# Mutating a minibinder against a DUF3127 domain-containing protein

The target was a DUF3127 domain-containing protein from Planctomycetia.

Target sequence: MSDSTVSGQVLLIEPVRSFGQSGFRKRLVVIQQARGKTTNYVPLDFVGDACSSVDDLREGDVIRVTYRLSGRRWQRDETAEVRYFLSVEALSFDFVEDARPPARPSGGSERRASRNAQTADSPF

Starting binder sequence: SRYIKERILETLEELKEKYSGEDAQVIEDFYNFIDSLPDEELSKFKENLEDFIIQTFLEYAEYNGVDESLEKEVINSLLDLIEELN

Predicted starting complex, target first:
């Protein structure tokens, strides 16, 4: 129960990007959350093997993402301004129940709705 | 835009020539990444090109265990280029 999660509706799915020959892959997915009259946008980086799981996503899906925070610090030299960078690394996700229009018939009863979406997470 | 992309690639090629083995491969991987970007992608970062370079290479370096001195040399060489062009 120590995993960090964030929930939202998929707004944007970018193509995979690869960094050289090392096999490092990254794919951006942005989810959105209603915050009263404003919208909160959470960019999520799916990296490595997690990139293939994004093939199951479509814009409009409501998902709960398990993530970790990845922060980086840069300073050119001791006199330079320090810069901080933050990214949210998506580790996995589950579909939230009732996130989409009914699936097309598959010939059996389906409970495609997320089984883990028992709470709408707070805005944080 | 396209001019800055060509200058970045040129700088990386020159840098690569100073290294061999794994260090040269690190530089070539970043070269290939930049080369693969659509020209309009770099235009998106015009006002924040330095931050784009820094964050992108740091992410790659962390994933591949790149030694800190190489990391600094690559990033600082590109930052020097960007400053020179402004």

All structures and effects on binding came from computed models of the complex, and none was measured.

## Around the target's Trp74 and Phe85

The first mutant changed the binder's Ile54 to Arg, Gln55 to Lys and Asn76 to Ile. Ile54 had nestled among target Trp74, Arg83 and Phe85, while Gln55 met target Phe85 and Asn76 met target Trp74 and Arg76. Predicted affinity was far lower, so the starting design remained the incumbent, the best so far and the parent of the next mutant. No reliable complex emerged, perhaps because two new positive charges faced aromatic rings and an arginine.

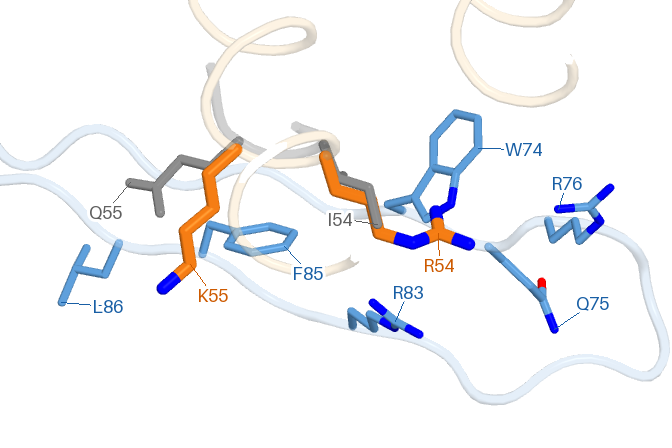
Ile54 to Arg and Gln55 to Lys, overlaid on the earlier pose near target Trp74, Arg83 and Phe85, with old side chains gray, new ones orange and target residues blue. In every panel, a dashed line is a polar contact in that particular model; some don't hold up in repeat predictions, and the text doesn't count them.

Next came the binder's Phe33 to His, Glu50 to Ala and Leu58 to Phe. These had respectively touched target Phe19, formed a salt bridge with target Arg83, and rested against target Arg72 and Trp74. The modelled interaction became much weaker. The binder's placement was uncertain, leaving lost hydrophobic contact, lost charge and crowding all possible causes.

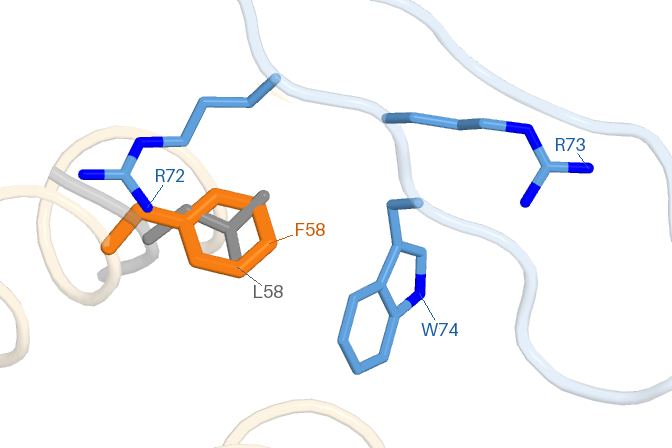
Leu58 to Phe beside target Arg72, Arg73 and Trp74.

In helix 5, binder Leu79, which only grazed target Trp74 and Arg76, became Val. Predicted affinity hardly moved, and the incumbent stayed. Valine settled against target Trp74, but binder Leu58, Lys72 and Asn76 lost that ring, while Asn76 gained a hydrogen bond to the target's Arg76 backbone. Gains and losses apparently cancelled.

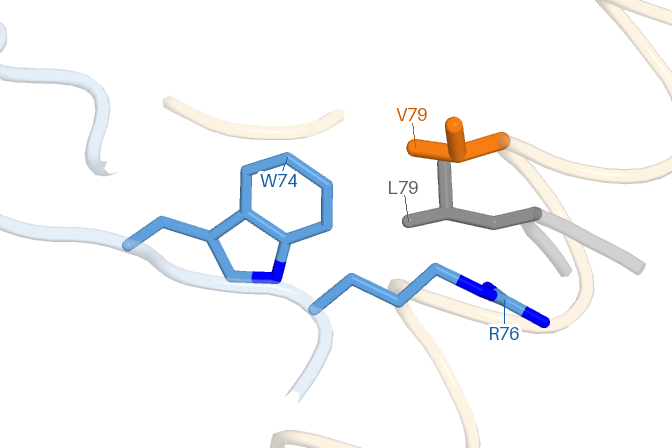
Leu79 to Val with target Trp74 and Arg76.

Another mutant combined Ile54 to Val, Asn76 to Glu and Glu83 to Leu. Binder Ile54 and Asn76 had both met target Trp74, and Glu83 had brushed target Arg76. Together these mutations were predicted to impair binding. Val54 kept target Trp74 and Phe85 but missed target Arg83, Glu76 kept its predecessor's partners, and Leu83 had no lasting contact. Shortening position 54 may have loosened the fit, though its effect was not isolated.

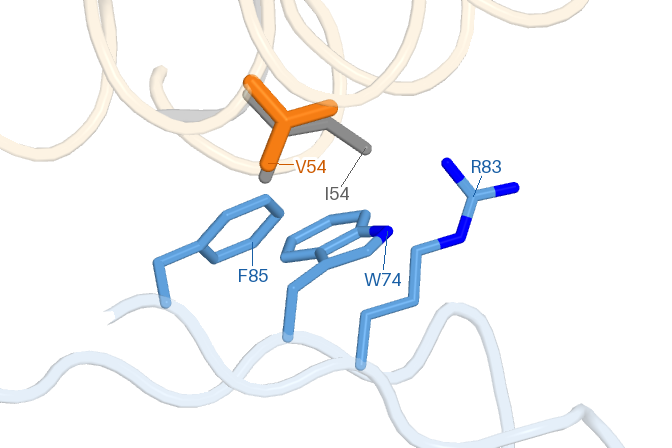
Ile54 to Val among target Trp74, Arg83 and Phe85.

Ile54 to Val returned with Phe33 to Trp and Asp51 to Trp. Binder Asp51 had paired with target Arg83 and leaned on target Phe85, while Phe33 faced target Phe19. Predicted affinity fell steeply. With no dependable arrangement to inspect, two bulky rings and a missing salt bridge were only plausible explanations.

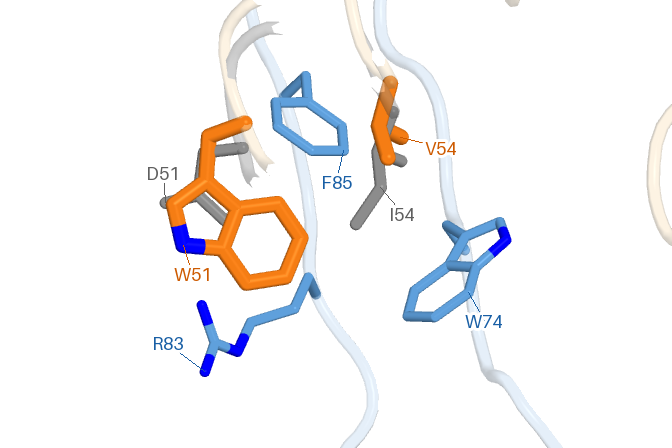
Asp51 to Trp and Ile54 to Val near target Trp74, Arg83 and Phe85.

## The target's charged strands and Phe19 loop

The binder's Glu50 to Ser, Phe52 to Asp and Glu62 to Asp all lay in helix 4. The glutamates had formed salt bridges with target Arg83 and Arg72, respectively, and Phe52 had skimmed target Arg17. This set was predicted to diminish binding greatly, and the binder found no convincing position. Removing or shortening the acids could have broken the bridges, and a charge at position 52 could have disturbed the binder's fold.

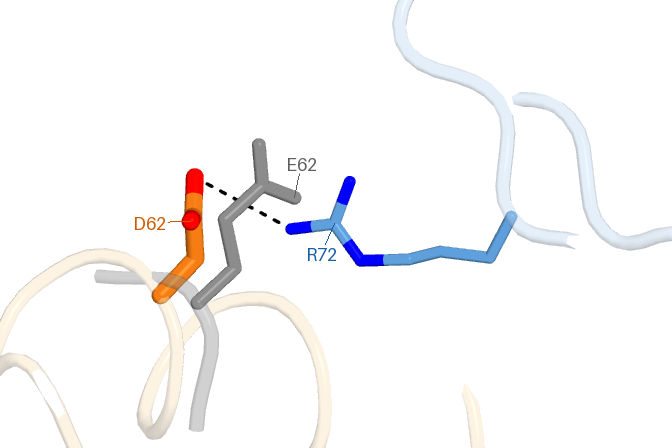
Glu62 to Asp opposite target Arg72.

Asp29 to Ser, Thr56 to Phe and Glu59 to Trp followed. Binder Asp29 had contacted target Gly20, and Thr56 target Phe19, while Glu59 bridged target Lys26 and Arg72 near the target's like-charged Asp45. The modelled interaction got weaker. Ser29 made only glancing contact, Phe56 reached target Phe19 and Phe124, and Trp59 covered target Phe24, Lys26, Val47 and Arg72. The extra packing may not have repaid the lost salt bridges.

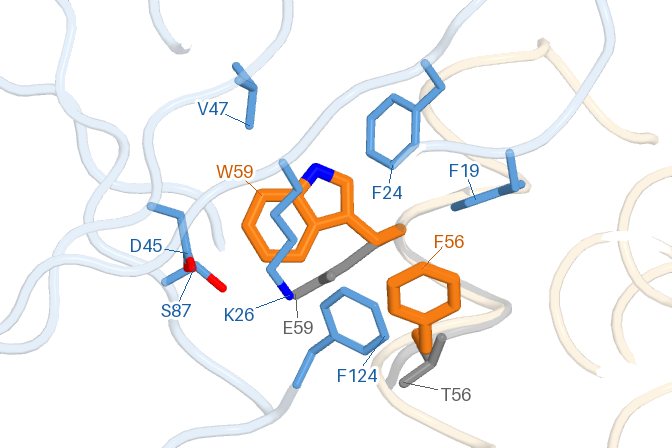
Glu59 to Trp and Thr56 to Phe with target Phe19, Phe24, Lys26, Val47 and Phe124.

Binder Tyr63, lying against target Phe24, was changed alone to Trp. Predicted binding was essentially unchanged, and the mutation was not kept. The larger ring retained target Phe24 and reached target Gly48, suggesting that either aromatic residue served here.

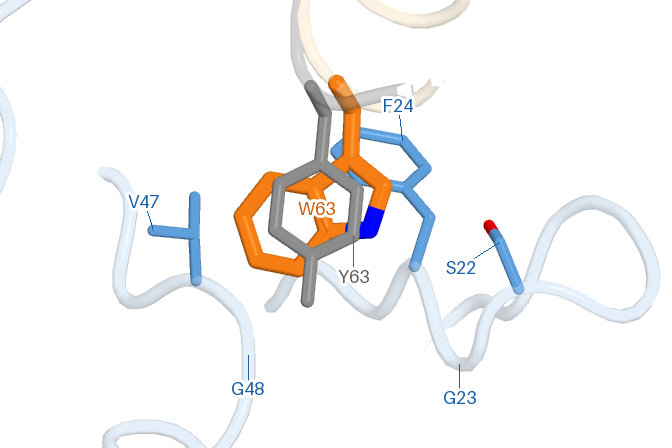
Tyr63 to Trp near target Phe24 and Gly48.

## Along binder helices 4 and 5

Ile54 to Phe altered only the binder residue between target Trp74, Arg83 and Phe85. It was predicted to impair binding severely. Phe54 still met both target rings but lost Arg83. Binder Asp51 and Gln55 also lost target Phe85, and Leu58 lost target Trp74. Despite gains elsewhere, the rigid ring seemed to wedge its neighbours away from their partners.

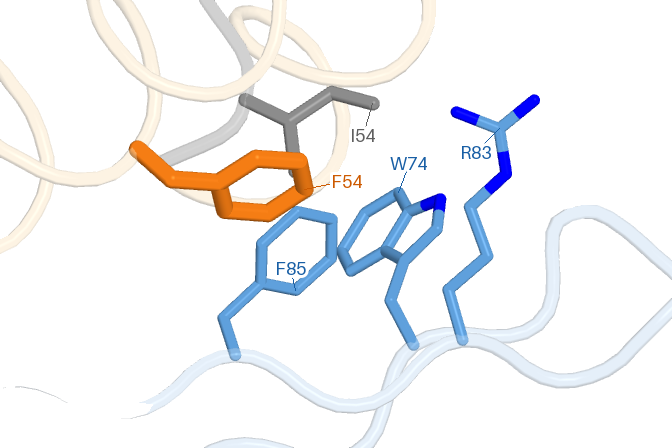
Ile54 to Phe among target Trp74, Arg83 and Phe85.

The next mutant carried Asp29 to Glu, Asp51 to Met and Leu58 to Ile. Their target partners had been Gly20 for the first, Arg83 and Phe85 for the second, and Arg72 and Trp74 for the third. Predicted affinity was much lower, with no trustworthy binding geometry. Methionine could not preserve a salt bridge, and isoleucine, branched close to the backbone, may have fitted poorly.

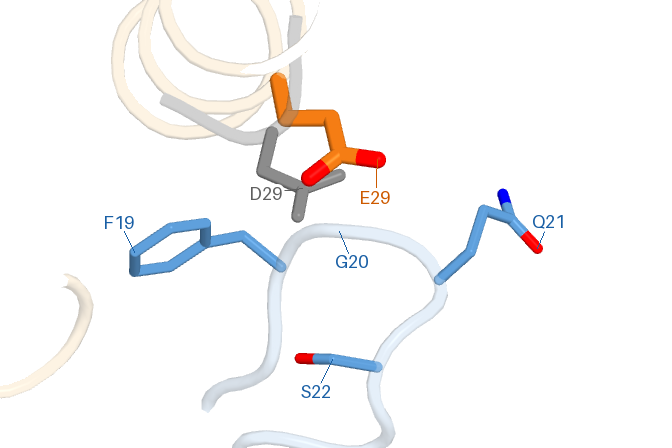
Asp29 to Glu beside target Phe19, Gly20, Gln21 and Ser22.

Ser77 to Lys changed a binder residue without a persistent target contact. The modelled interaction stayed level, and the incumbent remained. Lysine found no partner either, which probably explained the indifference.

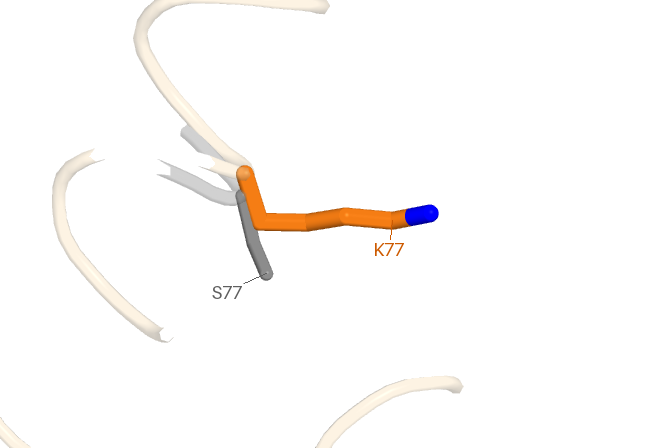
Ser77 to Lys, with no target residue near enough to draw.

Leu37 to Tyr, Thr56 to Asn and Tyr63 to Trp were then made together. Leu37, in a binder loop, had lacked a regular partner, whereas Thr56 touched target Phe19 and Tyr63 target Phe24. The combination was predicted to improve binding and became the incumbent. Tyr37 lay against target Arg17, Asn56 hydrogen-bonded to target Lys26, and Trp63 kept target Phe24. Aromatic rings suit arginine's flat charged group, and an amide can accept a hydrogen bond from lysine. Since Trp63 alone had been neutral, the gain probably needed at least one of the other mutations.

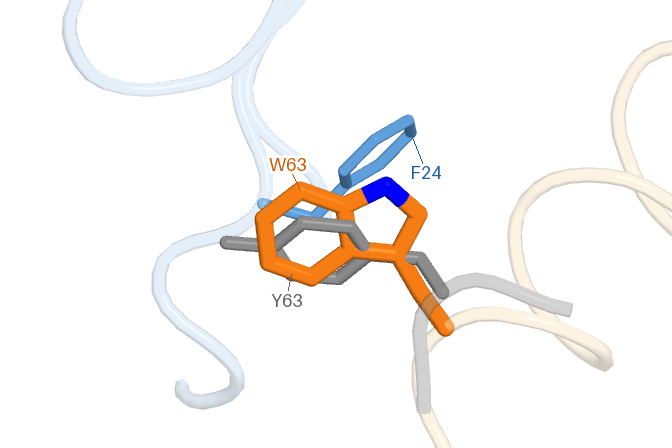
Tyr63 to Trp against target Phe24.

On this background, binder Ile54, the neighbour of target Trp74 and Phe85, became Trp. The modelled interaction weakened drastically. The complex could not be placed reliably, but the result echoed Phe54 and suggested too little room for an aromatic ring.

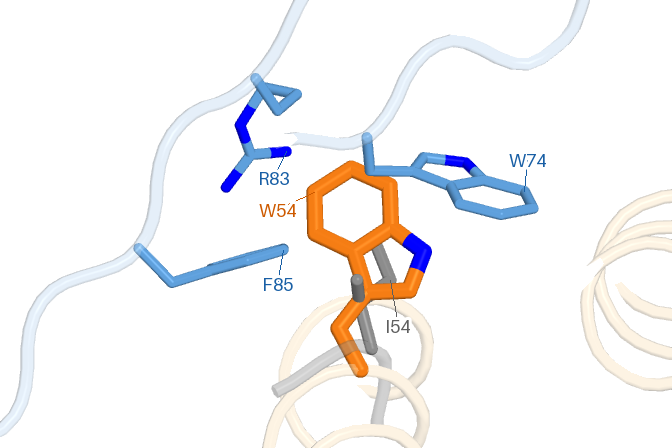
Ile54 to Trp with target Trp74, Arg83 and Phe85.

## Binder helix 2 and the target's Phe19 loop

Phe33 to Val replaced a binder ring that lay against target Phe19. Predicted affinity was lower. Valine still reached that residue, but the hydrogen bond between binder Asn56 and target Lys26 disappeared. The larger phenylalanine may have helped hold this region in register.

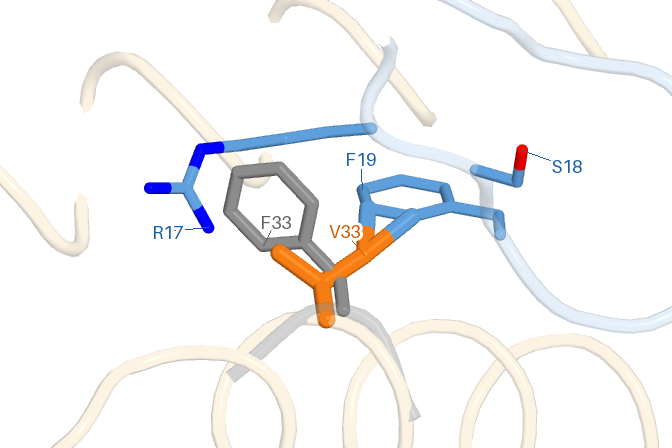
Phe33 to Val near target Arg17, Ser18 and Phe19.

Next door, binder Asn32, in faint contact with target Gly20, became Asp. This was predicted to boost binding and was carried forward. Asp32 sat more firmly against the glycine, binder Tyr60 gained target Phe24, and binder Trp63 gained target Ser22 and Gly23. The loop appeared better seated, perhaps because negative charge suited a site rich in basic residues, although no new salt bridge appeared.

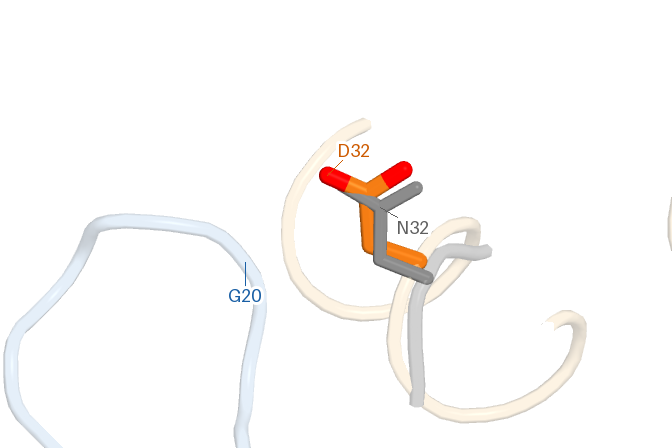
Asn32 to Asp beside target Gly20.

## The flanks at target Arg17 and Arg76

Ser36 to Val was combined with Asn76 to Val and Leu79 to Ala. Binder Ser36 had made a backbone hydrogen bond to target Arg17, Asn76 had contacted target Trp74 and Arg76, and Leu79 had grazed both. Predicted affinity was about the same, so the incumbent stood. Val36 only brushed target Arg17, Val76 kept both partners, and Ala79 had none. Binder Leu58 gained target Phe85, and binder Lys72 hydrogen-bonded to the target's Arg76 backbone, possibly offsetting the loss at position 36.

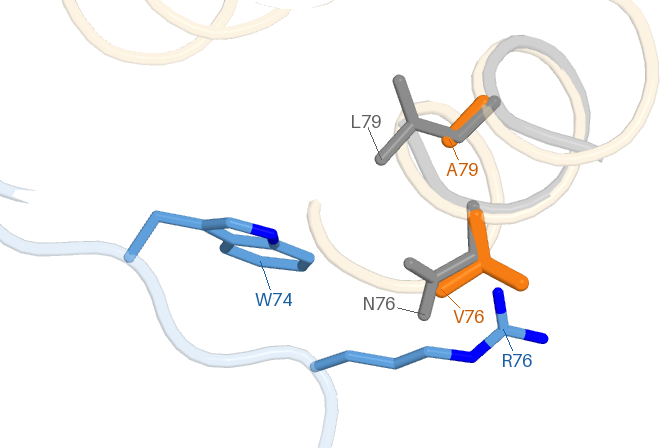
Asn76 to Val and Leu79 to Ala near target Trp74 and Arg76.

Then came Gln55 to Met, Glu59 to His and Leu79 to Phe. Binder Gln55 had met target Phe85, Glu59 had paired with target Lys26 while touching Phe24 and Arg72, and Leu79 had skimmed target Trp74 and Arg76. The modelled interaction was little changed, and none was kept. Met55 retained its partner, His59 hydrogen-bonded to target Lys26 and Glu89, and Phe79 engaged both its neighbours. However, binder Ser36 and Glu41 lost their bonds to target Arg17, and Leu58 lost target Trp74, suggesting an even trade.

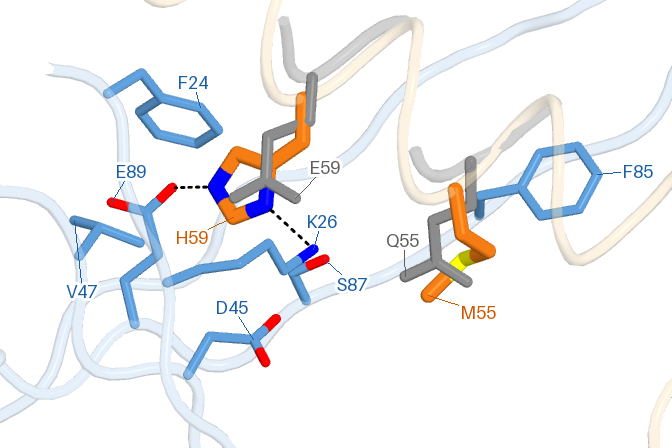
Glu59 to His and Gln55 to Met with target Phe24, Lys26, Asp45, Phe85 and Glu89.

Asn76 to Val and Leu79 to Ala, facing target Trp74 and Arg76, reappeared with Phe45 to Lys. Phe45, in binder helix 3, had made no sustained target contact. Predicted affinity was higher, and all three entered the incumbent. Val76 kept its partners, Ala79 grazed target Arg76, and binder Leu58 and Lys72 gained the same contacts as with this pair before. The two mutants differed only in that this one kept Ser36 and added Lys45, so either could have mattered. Lys45 had no regular partner, so contacts did not explain any contribution from it.

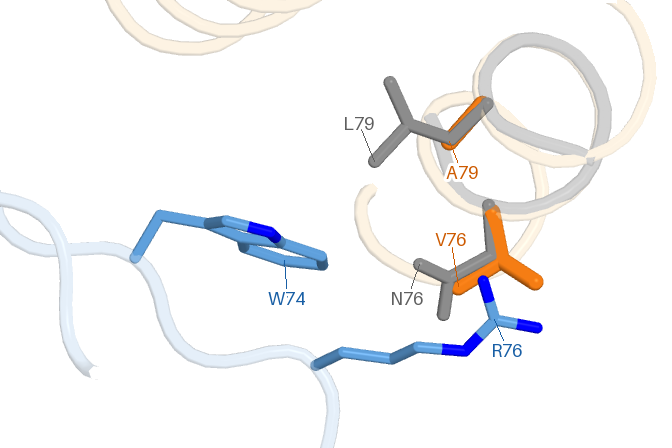
Asn76 to Val and Leu79 to Ala facing target Trp74 and Arg76.

Tyr37 to Phe, Ile75 to Phe and Ala79 to Val came together. Binder Tyr37 had rested on target Arg17 and Ile75 on target Trp74, while Ala79 just reached target Arg76. The mutations were predicted to diminish binding sharply. Phe37 kept its partner, and Phe75 and Val79 both met target Trp74, but binder Lys72 and Val76 lost that ring, and Lys72 lost its hydrogen bond. Crowding was plausible, though Val79 had earlier displaced similar contacts without penalty, pointing toward Phe75, the missing tyrosine hydroxyl or the combination.

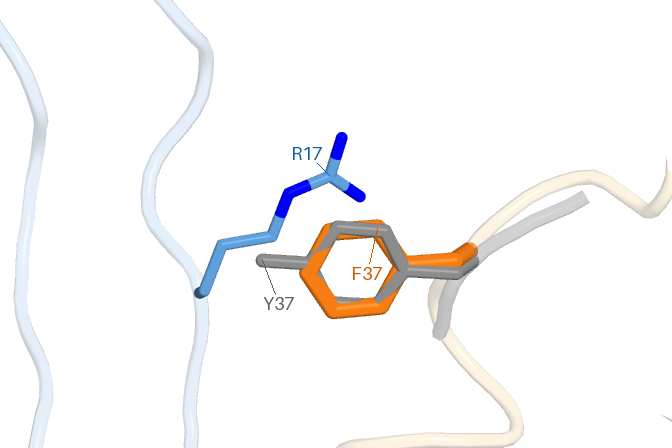
Tyr37 to Phe beside target Arg17.

## The whole interface

The best design carried Asn32 to Asp, Leu37 to Tyr, Phe45 to Lys, Thr56 to Asn, Tyr63 to Trp, Asn76 to Val and Leu79 to Ala. Its complex was confidently modelled, and its predicted affinity was far higher than the starting binder's.

Final binder sequence: SRYIKERILETLEELKEKYSGEDAQVIEDFYDFIDSYPDEELSKKKENLEDFIIQNFLEYAEWNGVDESLEKEVIVSLADLIEELN

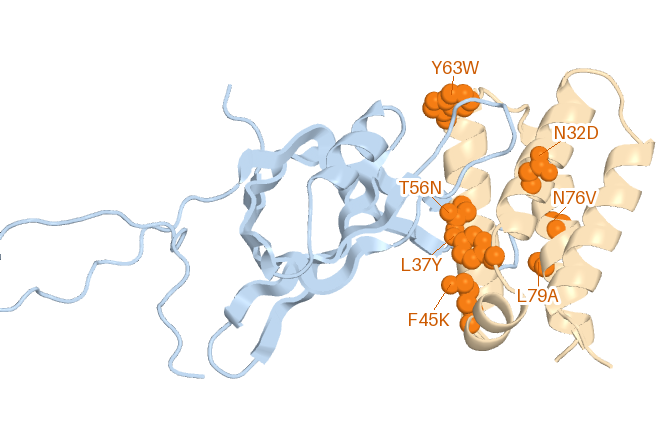
The final complex, with the target pale blue, the binder pale orange and side chains that differ from the start shown as orange spheres.

The predictions favored moderately sized aliphatic side chains around target Trp74 and Phe85: binder Ile54 above all, supported by Leu58, Ile75 and Val76. Around this patch they favored acids opposite the target's basic residues, pairing binder Glu50 and Asp51 with target Arg83, Glu62 with target Arg72, Asp80 with target Arg76, and Glu41 with target Arg17. Target Lys26 suited polar partners, binder Asn56 and Glu59, with His59 tolerated in one combination.

Along the target loop from Arg17 to Phe24, the models favored binder Asp32 and aromatic residues: Phe30, Phe33, Tyr37, Tyr60 and either Tyr or Trp at 63. The clearest things to avoid were an aromatic ring at binder position 54 and shrinking Phe33 to Val. Less certainly, because those mutations came in groups, the predictions disfavored removing the acids facing target Arg83 and adding bulk at binder positions 58 or 75.